The target is the ribonuclease VapC from Verrucomicrobiota, possibly just one domain of it: MNHWVFLDASFWIALRDKREPAHSRAVMLTRQLLNMRQGFVYTSFILAETYAYFCRSIPIRLQVLDDAEKNPVMRWEPVLAEDEQEARRLLRRYVDKSFSYCDALSMVVMRRLGLERVATFDDHFRQIGGFGLIGPETDYRQRY

The starting binder is a nanobody of 112 residues: EVQLVESGGGLVQAGGSLRLSCVASGITISTDLMAWYRQPPGNERDWVATIYQDKTNYADSVKGRFTVSRDNAKNTLYLQMNSLEPEDTATYYCWDFIDNIWGQGTLVTVSS

This is the structural model for those sequences.
């Protein structure tokens, strides 16, 4: 079993914003992952998106930074120039999808690292396929 | 409803020791990622130590002097502080990663 789950901004946002409909589910799933000695991988793009979402909440913005720093269950992965090139190729191939640049980049990084699972409430990862989703009540592949 | 309550702070001379406690209620901390932070007077909050399962990690400034542990039967996180220095003077907070809950803090003053 892969020790790491890719952390999408939608999941990180739900985890930290108590007003999010998925907040309680994000908390429960995080507890289950940590009990199984698993952790999150994120990129600077995911951190940037999460931080930007909390533009009107200084305490939550600072907490997002604290989540990322010195935390053994949060692993930063650098984005490579080759990752960005491949992400742009993916976006051009799927011009009729509503993927963000960050979504495409996340999928490319996951493939490079061999990560099979993503913590997300975003439907885009389901649309591409090939990843187990941690977030929705039902994952078509039933990974947990 | 979920609360973390720190205690054990006080005045101690340089070279001395203190043990801080953080009692949790409303959650079970046995497998949670927990951390100690400190805020020196007039400064920003700094990370001190983290415990997750049986693994611990420490800031360079406290390595070898501080030990984080927990007692699952008492639902309590500890910070054992040895060889205290005046620079360790701060309000110490415990933090639960999953629920993002902070305690009220306990003041440690280290006199020279």
């Amino acid at each position: 079993m892969n020790h790491w789950v890719f952390l999408d901004a939608s999941f990180w946002i739900a985890l930290r914003d108590k007003r999010e409909p998925a907040h309680s589910r994000a908390v429960m799933l995080t507890r289950q992952l940590l009990n199984m000695r698993q952790g999150f991988v994120y990129t600077s793009f995911i951190l940037a998106e999460t931080y930007a979402y909390f533009c009107r909440s200084i305490p939550i913005r600072l907490q997002v930074l604290d989540d990322a720093e010195k935390n053994p269950v949060m692993r930063w992965e650098p984005v490579l120039a080759e990752d960005e090139q491949e992400a742009r190729r993916l976006l051009r191939r799927y011009v009729d999808k509503s993927f963000s640049y960050c979504d495409a980049l996340s999928m490319v990084v996951m493939r490079r690292l061999g990560l099979e699972r993503v913590a997300t409430f975003d439907d885009h990862f389901r649309q591409i396929g090939g990843f187990g989703l941690i977030g929705p009540e039902t994952d078509y592949r039933q990974r947990y | 409803e979920v609360q973390l309550v720190e205690s054990g702070g006080g005045l101690v001379q340089a070279g001395g020791s203190l043990r801080l406690s953080c009692v949790a209620s409303g959650i079970t901390i046995s497998t949670d990622l927990m951390a100690w932070y400190r805020q020196p007077p007039g400064n920003e909050r700094d990370w001190v130590a983290t415990i997750y399962q049986d693994k611990t990690n420490y800031a360079d400034s406290v390595k070898g002097r501080f030990t984080v542990s927990r007692d699952n039967a008492k639902n309590t996180l500890y910070l054992q502080m040895n060889s205290l220095e005046p620079e360790d003077t701060a309000t110490y907070y415990c933090w639960d990663f999953i629920d993002n809950i902070w305690g009220q803090g306990t003041l440690v003053t280290v006199s020279s």

Residues are numbered sequentially along each chain, without an antibody numbering scheme. All structures and outcomes here come from computation, and none has been measured in an experiment.

The site spans helices and loops of the target. It offers nonpolar surface at Val27, Leu34, Pro72 and Val73, along with polar and charged residues such as Arg16, Arg31, Asn35, Arg37 and Gln63. In the starting model, the binder's CDR3 lies against the target's Arg16, Arg31, Leu34 and Gln63. CDR1 and CDR2 cover Pro72 and Val73 and reach toward Arg31, Asn35 and Arg37. The binder's framework joins in, with Trp47 against the target's Lys70 and Trp102 hydrogen-bonded to Gln63. Each trial makes a change to the working design, meaning the best design so far, and is judged against it.

## Trial 1: Asn100Ser

The binder's Asn100, in CDR3, rests against the target's Arg16 and Gln63. The Asn100Ser form of the binder is predicted to grip the target more tightly, and it becomes the working design.

Serine keeps only the contact with Gln63. Elsewhere, the binder's Thr31 loses its hydrogen bond to the target's Asn35, and the binder's Trp95 leaves Gln63. These losses do not account for a gain, though a shorter polar side chain may simply fit more easily here.

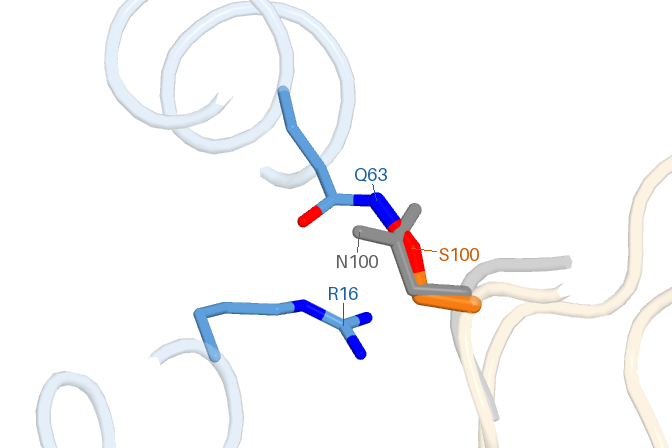
Asn100Ser beside the target's Arg16 and Gln63, with the old side chain in gray, the new one in orange and target residues in blue. Only one of the repeated predictions is pictured each time, with dashes for its possible hydrogen bonds; the discussion ignores those that don't recur across predictions.

## Trial 2: Asp32Asn

The binder's Asp32, in CDR1, forms a salt bridge with the target's Arg31 in the starting model, but in the working design it only grazes Leu34. The Asp32Asn change seems to help predicted binding and is carried forward.

Asn32 has no consistent partner on the target, yet the binder's Thr31 regains its hydrogen bond to Asn35, and Trp95 returns to Gln63. An unpaired charge near nonpolar surface is costly to shield from water, so a neutral amide of similar size may let the loop settle better.

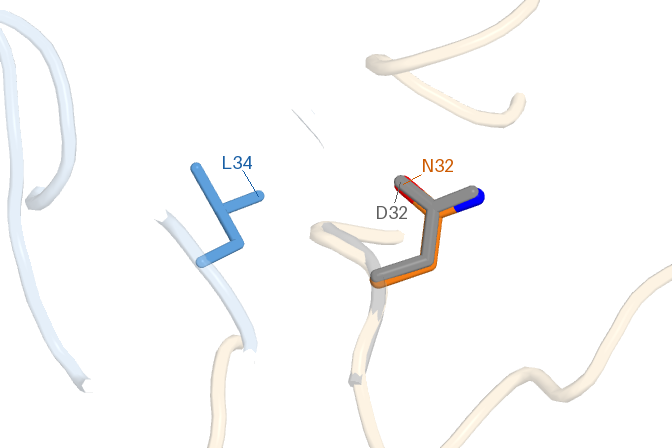
Asp32Asn with the target's Leu34.

## Trial 3: Phe97Leu

The binder's Phe97, in CDR3, hydrogen-bonds through its backbone to the target's Arg16, while its ring lies against Leu34, Asp67 and Val73. Against the working design, the Phe97Leu variant loses heavily on predicted affinity, and phenylalanine stays.

The variant has no reliable bound pose, so its contacts cannot be read. Leucine is also hydrophobic, but its forked shape may fit badly where a flat ring can lie.

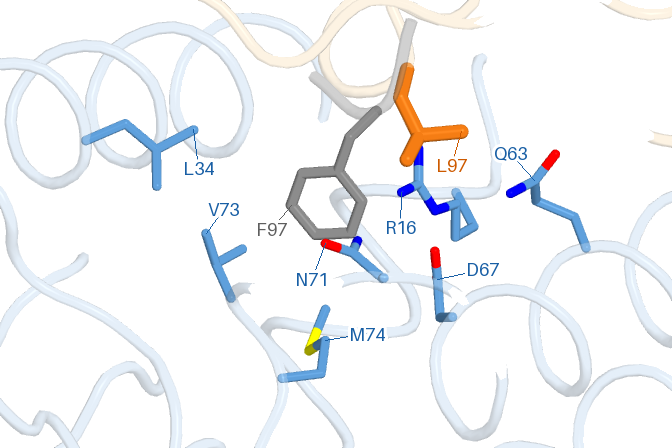
Phe97Leu among the target's Arg16, Leu34, Gln63, Asp67, Asn71, Val73 and Met74.

## Trial 4: Ser100Ile

Here Ser100Ile is examined, at a CDR3 serine that sits against the target's Arg16 in the current model. Predicted binding is greatly diminished by it, and the serine is kept.

The model cannot place this variant on the target with confidence. Isoleucine is bulky, branches close to the backbone and has no polar group to offer Arg16 or Gln63. Together with the advantage of serine over asparagine, this suggests a polar spot with little spare room.

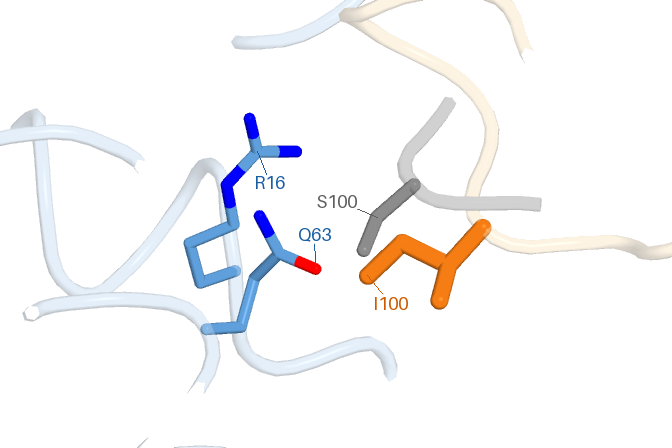
Ser100Ile near the target's Arg16 and Gln63.

## Trial 5: Leu33Arg

The binder's Leu33, in CDR1, nestles against the target's Asn71, Pro72 and Val73. For Leu33Arg, the prediction is a major setback, and the change is dropped.

No dependable pose emerges. Leucine suits the nonpolar faces of proline and valine, whereas arginine probably brings too long a side chain, and a charge with no partner, into that patch.

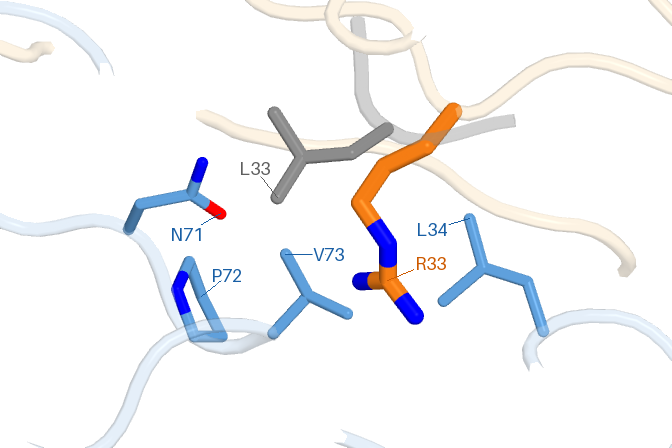
Leu33Arg with the target's Leu34, Asn71, Pro72 and Val73.

## Trial 6: Ile98Leu

The binder's Ile98, in CDR3, packs against the target's Val27, Arg31 and Leu34. Following Ile98Leu, the complex is predicted to be less stable, so isoleucine remains.

Leucine still touches Val27 and Arg31 and picks up Thr30, but it lets go of Leu34. The neighboring binder residue Phe97 also loses contact with the target's Asp67. Since these side chains are isomers, the position of the branch appears to matter, with isoleucine better shaped to reach Leu34.

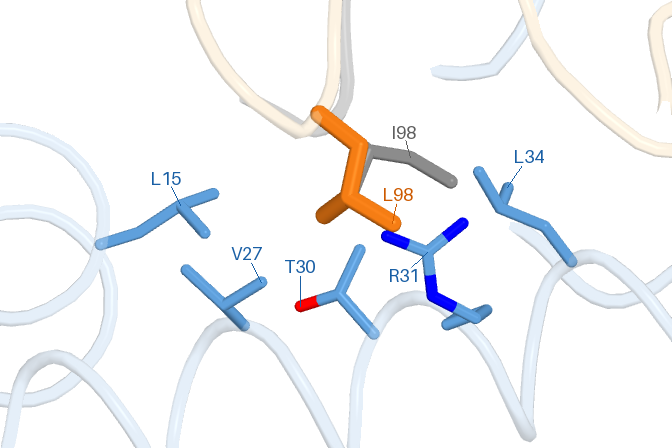
Ile98Leu beside the target's Leu15, Val27, Thr30, Arg31 and Leu34.

## Trial 7: Tyr52Leu

The binder's Tyr52, in CDR2, touches the target's Met1, Leu34, Pro72 and Val73 and hydrogen-bonds to the backbone of Leu34. The Tyr52Leu form is expected to grip the target about as tightly, and the working design keeps its tyrosine.

Leucine retains only Met1 and Leu34, and the binder shifts on the target. Its Ser100 gains contact with Gln63, while its Thr31, Leu33 and Trp95 part from Asn35, Asn71 and Gln63, respectively. The contacts do not explain why so much loss costs so little. The tie may reflect an alternative seating of the binder, so tyrosine could still matter in the original pose.

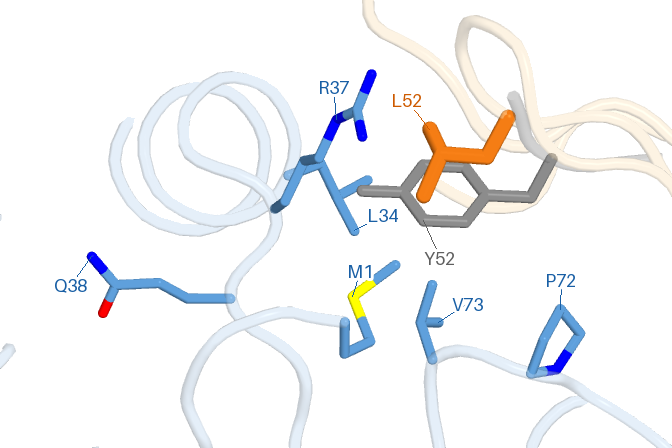
Tyr52Leu with the target's Met1, Leu34, Arg37, Gln38, Pro72 and Val73.

## Trial 8: Leu33Trp

This trial returns to the binder's Leu33, which lies against the target's Asn71, Pro72 and Val73. The Leu33Trp change seems to hurt predicted binding badly and is discarded.

As with arginine, the model finds no trustworthy pose. Tryptophan is largely nonpolar, so charge cannot explain both results. Both replacements are much larger than leucine, which points to limited space against this target loop.

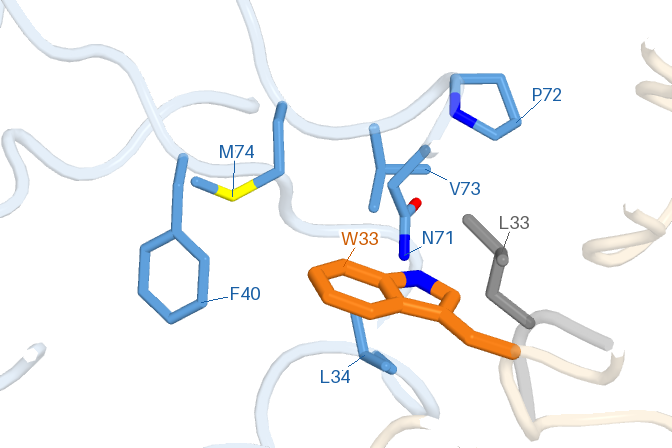
Leu33Trp among the target's Leu34, Phe40, Asn71, Pro72, Val73 and Met74.

## Trial 9: Asp99Val

The binder's Asp99, in CDR3, forms a salt bridge with the target's Arg31. Compared with the working design, the Asp99Val variant loses by a wide margin on predicted affinity, and aspartate is retained.

Valine only brushes the target's Arg16, and the binder's Trp95 comes off Gln63. New contacts do appear: the binder's Gln53 hydrogen-bonds to the backbone of Leu34, Asp54 pairs with Arg37, and Ile98 touches Thr30. They evidently do not compensate. The likely cost is the loss of a side chain able to make polar bonds on this basic part of the target.

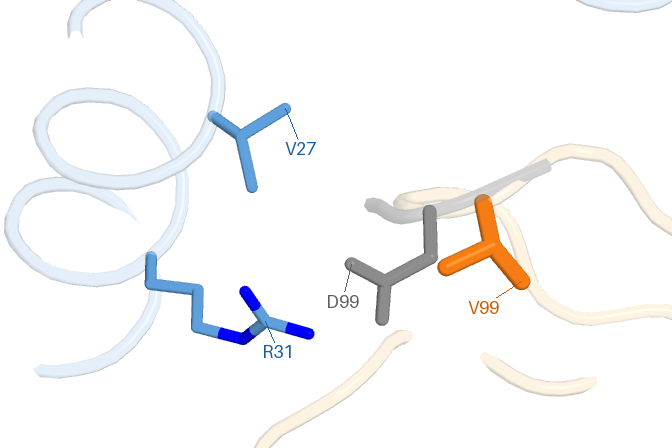
Asp99Val near the target's Val27 and Arg31.

## Trial 10: Phe97Gly

Here Phe97Gly is examined, removing the CDR3 ring that lies on the target's Leu34, Asp67 and Val73, at a residue whose backbone bonds to Arg16. Predicted binding is enhanced by it, and glycine enters the working design.

The backbone hydrogen bond survives, and the contacts around it reorganize. The target's Arg31 gives up its salt bridge with the binder's Asp99, forms one with Asp96 and gains a hydrogen bond with Asn32. The binder's Ile98 now also touches Thr30. Because leucine fares so poorly here, a smaller side chain is not enough. Glycine may allow a backbone shape or a close approach that neither phenylalanine nor leucine permits.

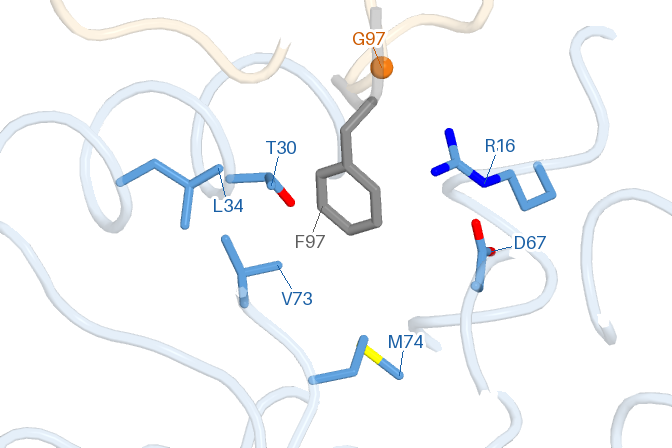
Phe97Gly with the target's Arg16, Thr30, Leu34, Asp67, Val73 and Met74.

## Trial 11: Ile98Phe

The binder's Ile98 now sits among the target's Val27, Thr30, Arg31 and Leu34, with its backbone hydrogen-bonded to Arg16. In summary, Ile98Phe is a large predicted setback, and it is not adopted.

The variant yields no convincing bound arrangement. A rigid aromatic ring is probably too big for this space, consistent with the sensitivity to shape seen with leucine.

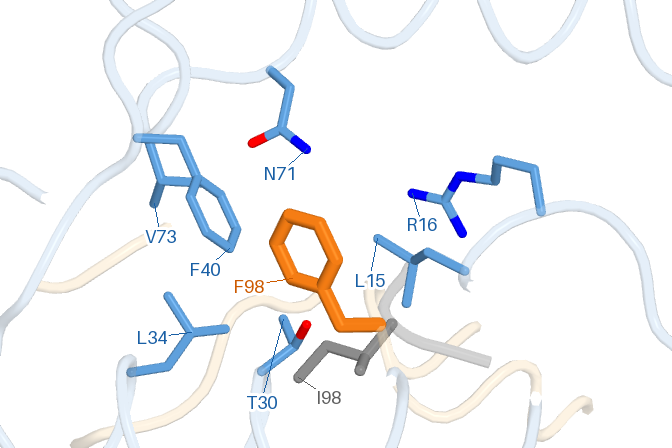
Ile98Phe among the target's Leu15, Arg16, Thr30, Leu34, Phe40, Asn71 and Val73.

## Trial 12: Ser100Gly

In the working design, the binder's Ser100 makes only glancing contact with the target's Arg16, Lys18 and Gln63. Following Ser100Gly, the modelled complex is far less stable, and serine stays.

Gly100 forms a backbone hydrogen bond to Lys18, and the binder's Trp95 meets Arg16. However, the target's Arg31 returns to Asp99 and loses Asn32 and Asp96, while the binder's Leu33 slips off Asn71. With glycine already at 97, another may leave CDR3 too flexible. Serine seems to strike a balance, restraining the loop without the bulk of asparagine or isoleucine.

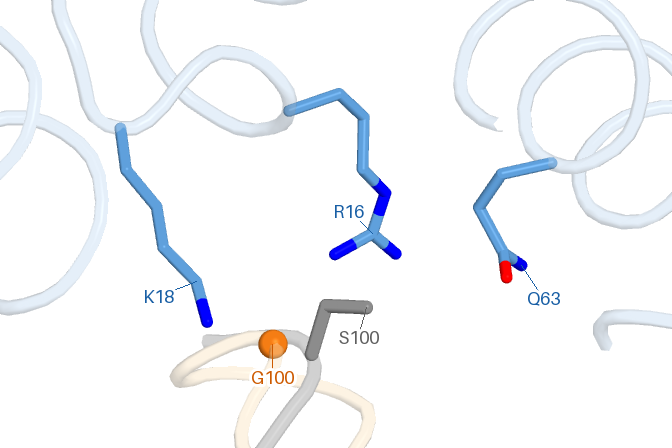
Ser100Gly beside the target's Arg16, Lys18 and Gln63.

## Trial 13: Ile27Val

The binder's Ile27, in CDR1, makes only faint contact with the target's Arg31. The Ile27Val form is predicted to grip the target less tightly, so the change is set aside.

Valine's contact with Arg31 is just as faint, and the differences appear in CDR3. The binder's Ile98 and Asp99 lose their backbone hydrogen bonds to Arg16 and Lys18, respectively, and Asp99 replaces Asp96 as the partner of Arg31. The binder's Trp95 gains packing against Arg16 and Ser100 a hydrogen bond to it. The effect is probably indirect, with Ile27 supporting the arrangement of the binder's loops.

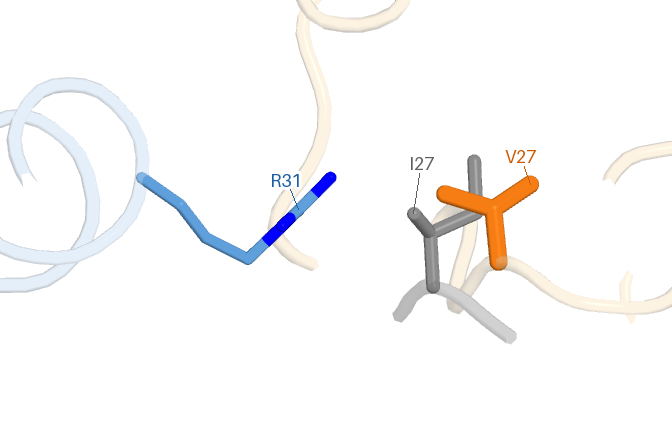
Ile27Val with the target's Arg31.

## Trial 14: Asp99Asn

The binder's Asp99 now makes both a salt bridge and a backbone hydrogen bond with the target's Lys18, hydrogen-bonds to His23 and touches Val27. The Asp99Asn change seems to do almost nothing to predicted binding, and the working design keeps aspartate.

Asparagine preserves the His23 and Val27 contacts. It loses the links to Lys18, but the backbone of the binder's Ser100 bonds to that lysine instead. Taken with the valine result, this suggests that hydrogen bonding matters more here than charge, although valine was tried before Phe97Gly, when position 99 had a different partner.

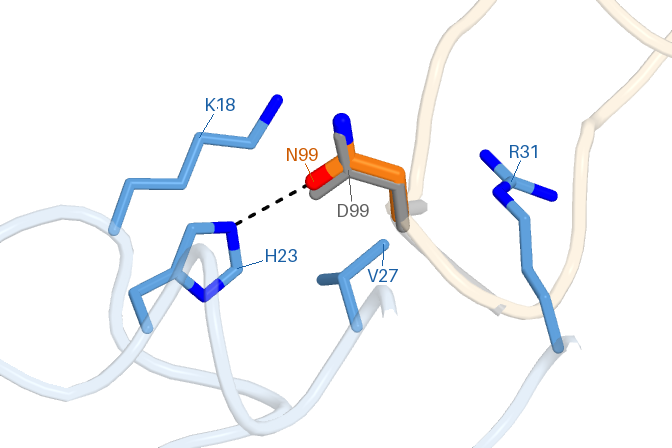
Asp99Asn near the target's Lys18, His23, Val27 and Arg31.

## Trial 15: Ile98Glu

The binder's Ile98 is bonded through its backbone to the target's Arg16 and packed against Val27, Thr30, Arg31 and Leu34. Against the working design, the Ile98Glu variant loses heavily on predicted affinity, and isoleucine is kept.

No credible pose results. Although arginines lie nearby, glutamate would probably put its charge against the nonpolar Val27 and Leu34, giving up both hydration and isoleucine's close fit.

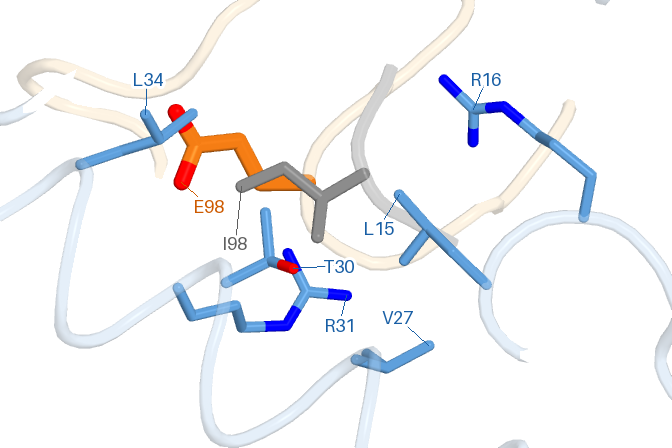
Ile98Glu, laid onto the working design's pose, with the target's Leu15, Arg16, Val27, Thr30, Arg31 and Leu34.

## The final design and what the target favors

The best design overall carries Asp32Asn/Phe97Gly/Asn100Ser: EVQLVESGGGLVQAGGSLRLSCVASGITISTNLMAWYRQPPGNERDWVATIYQDKTNYADSVKGRFTVSRDNAKNTLYLQMNSLEPEDTATYYCWDGIDSIWGQGTLVTVSS

It is predicted to bind far better than the starting nanobody, and its interface is modelled with confidence.

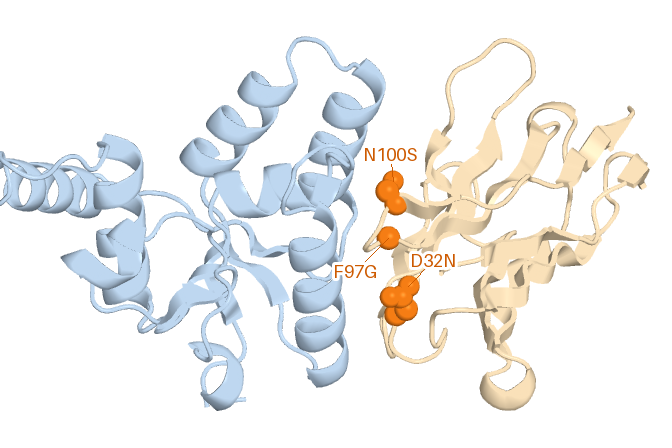
The whole final complex, with the target in pale blue, the binder in pale orange and the side chains that differ from the start as orange spheres.

The predictions favor a binder anchored by medium-sized aliphatic side chains that fit closely. Position 98 prefers isoleucine against the target's Val27, Thr30, Arg31 and Leu34, where even leucine is worse. Position 33 prefers leucine against the target loop at Asn71 and Pro72. Aromatic bulk and charge are best avoided at both, judging by the replacements tried.

Around these anchors, the predictions favor small or polar residues. Glycine suits position 97, whose backbone joins that of Ile98 in bonding to the target's Arg16. Neutral asparagine at 32 works alongside the binder's Asp96 to hold Arg31. Position 99 takes aspartate or asparagine, facing the target's His23 and Val27, and position 100 does best with serine. Leucine at 97, valine at 99, and isoleucine or glycine at 100 are all disfavored. Isoleucine is also worth keeping at 27, despite its slight contact with the target.

Position 52 tolerates leucine in place of tyrosine, though with a shifted pose. Other contacts complete the modelled interface but remain untested: the binder's Thr31 with the target's Asn35, Tyr37 with Asp66, Trp47 with Lys70, Thr50 and Lys55 with Pro72, Gln53 with Arg37, and Trp95 with Gln63. Overall, the predictions favor precise fit at the anchors and room for CDR3 to make its polar bonds, rather than larger side chains.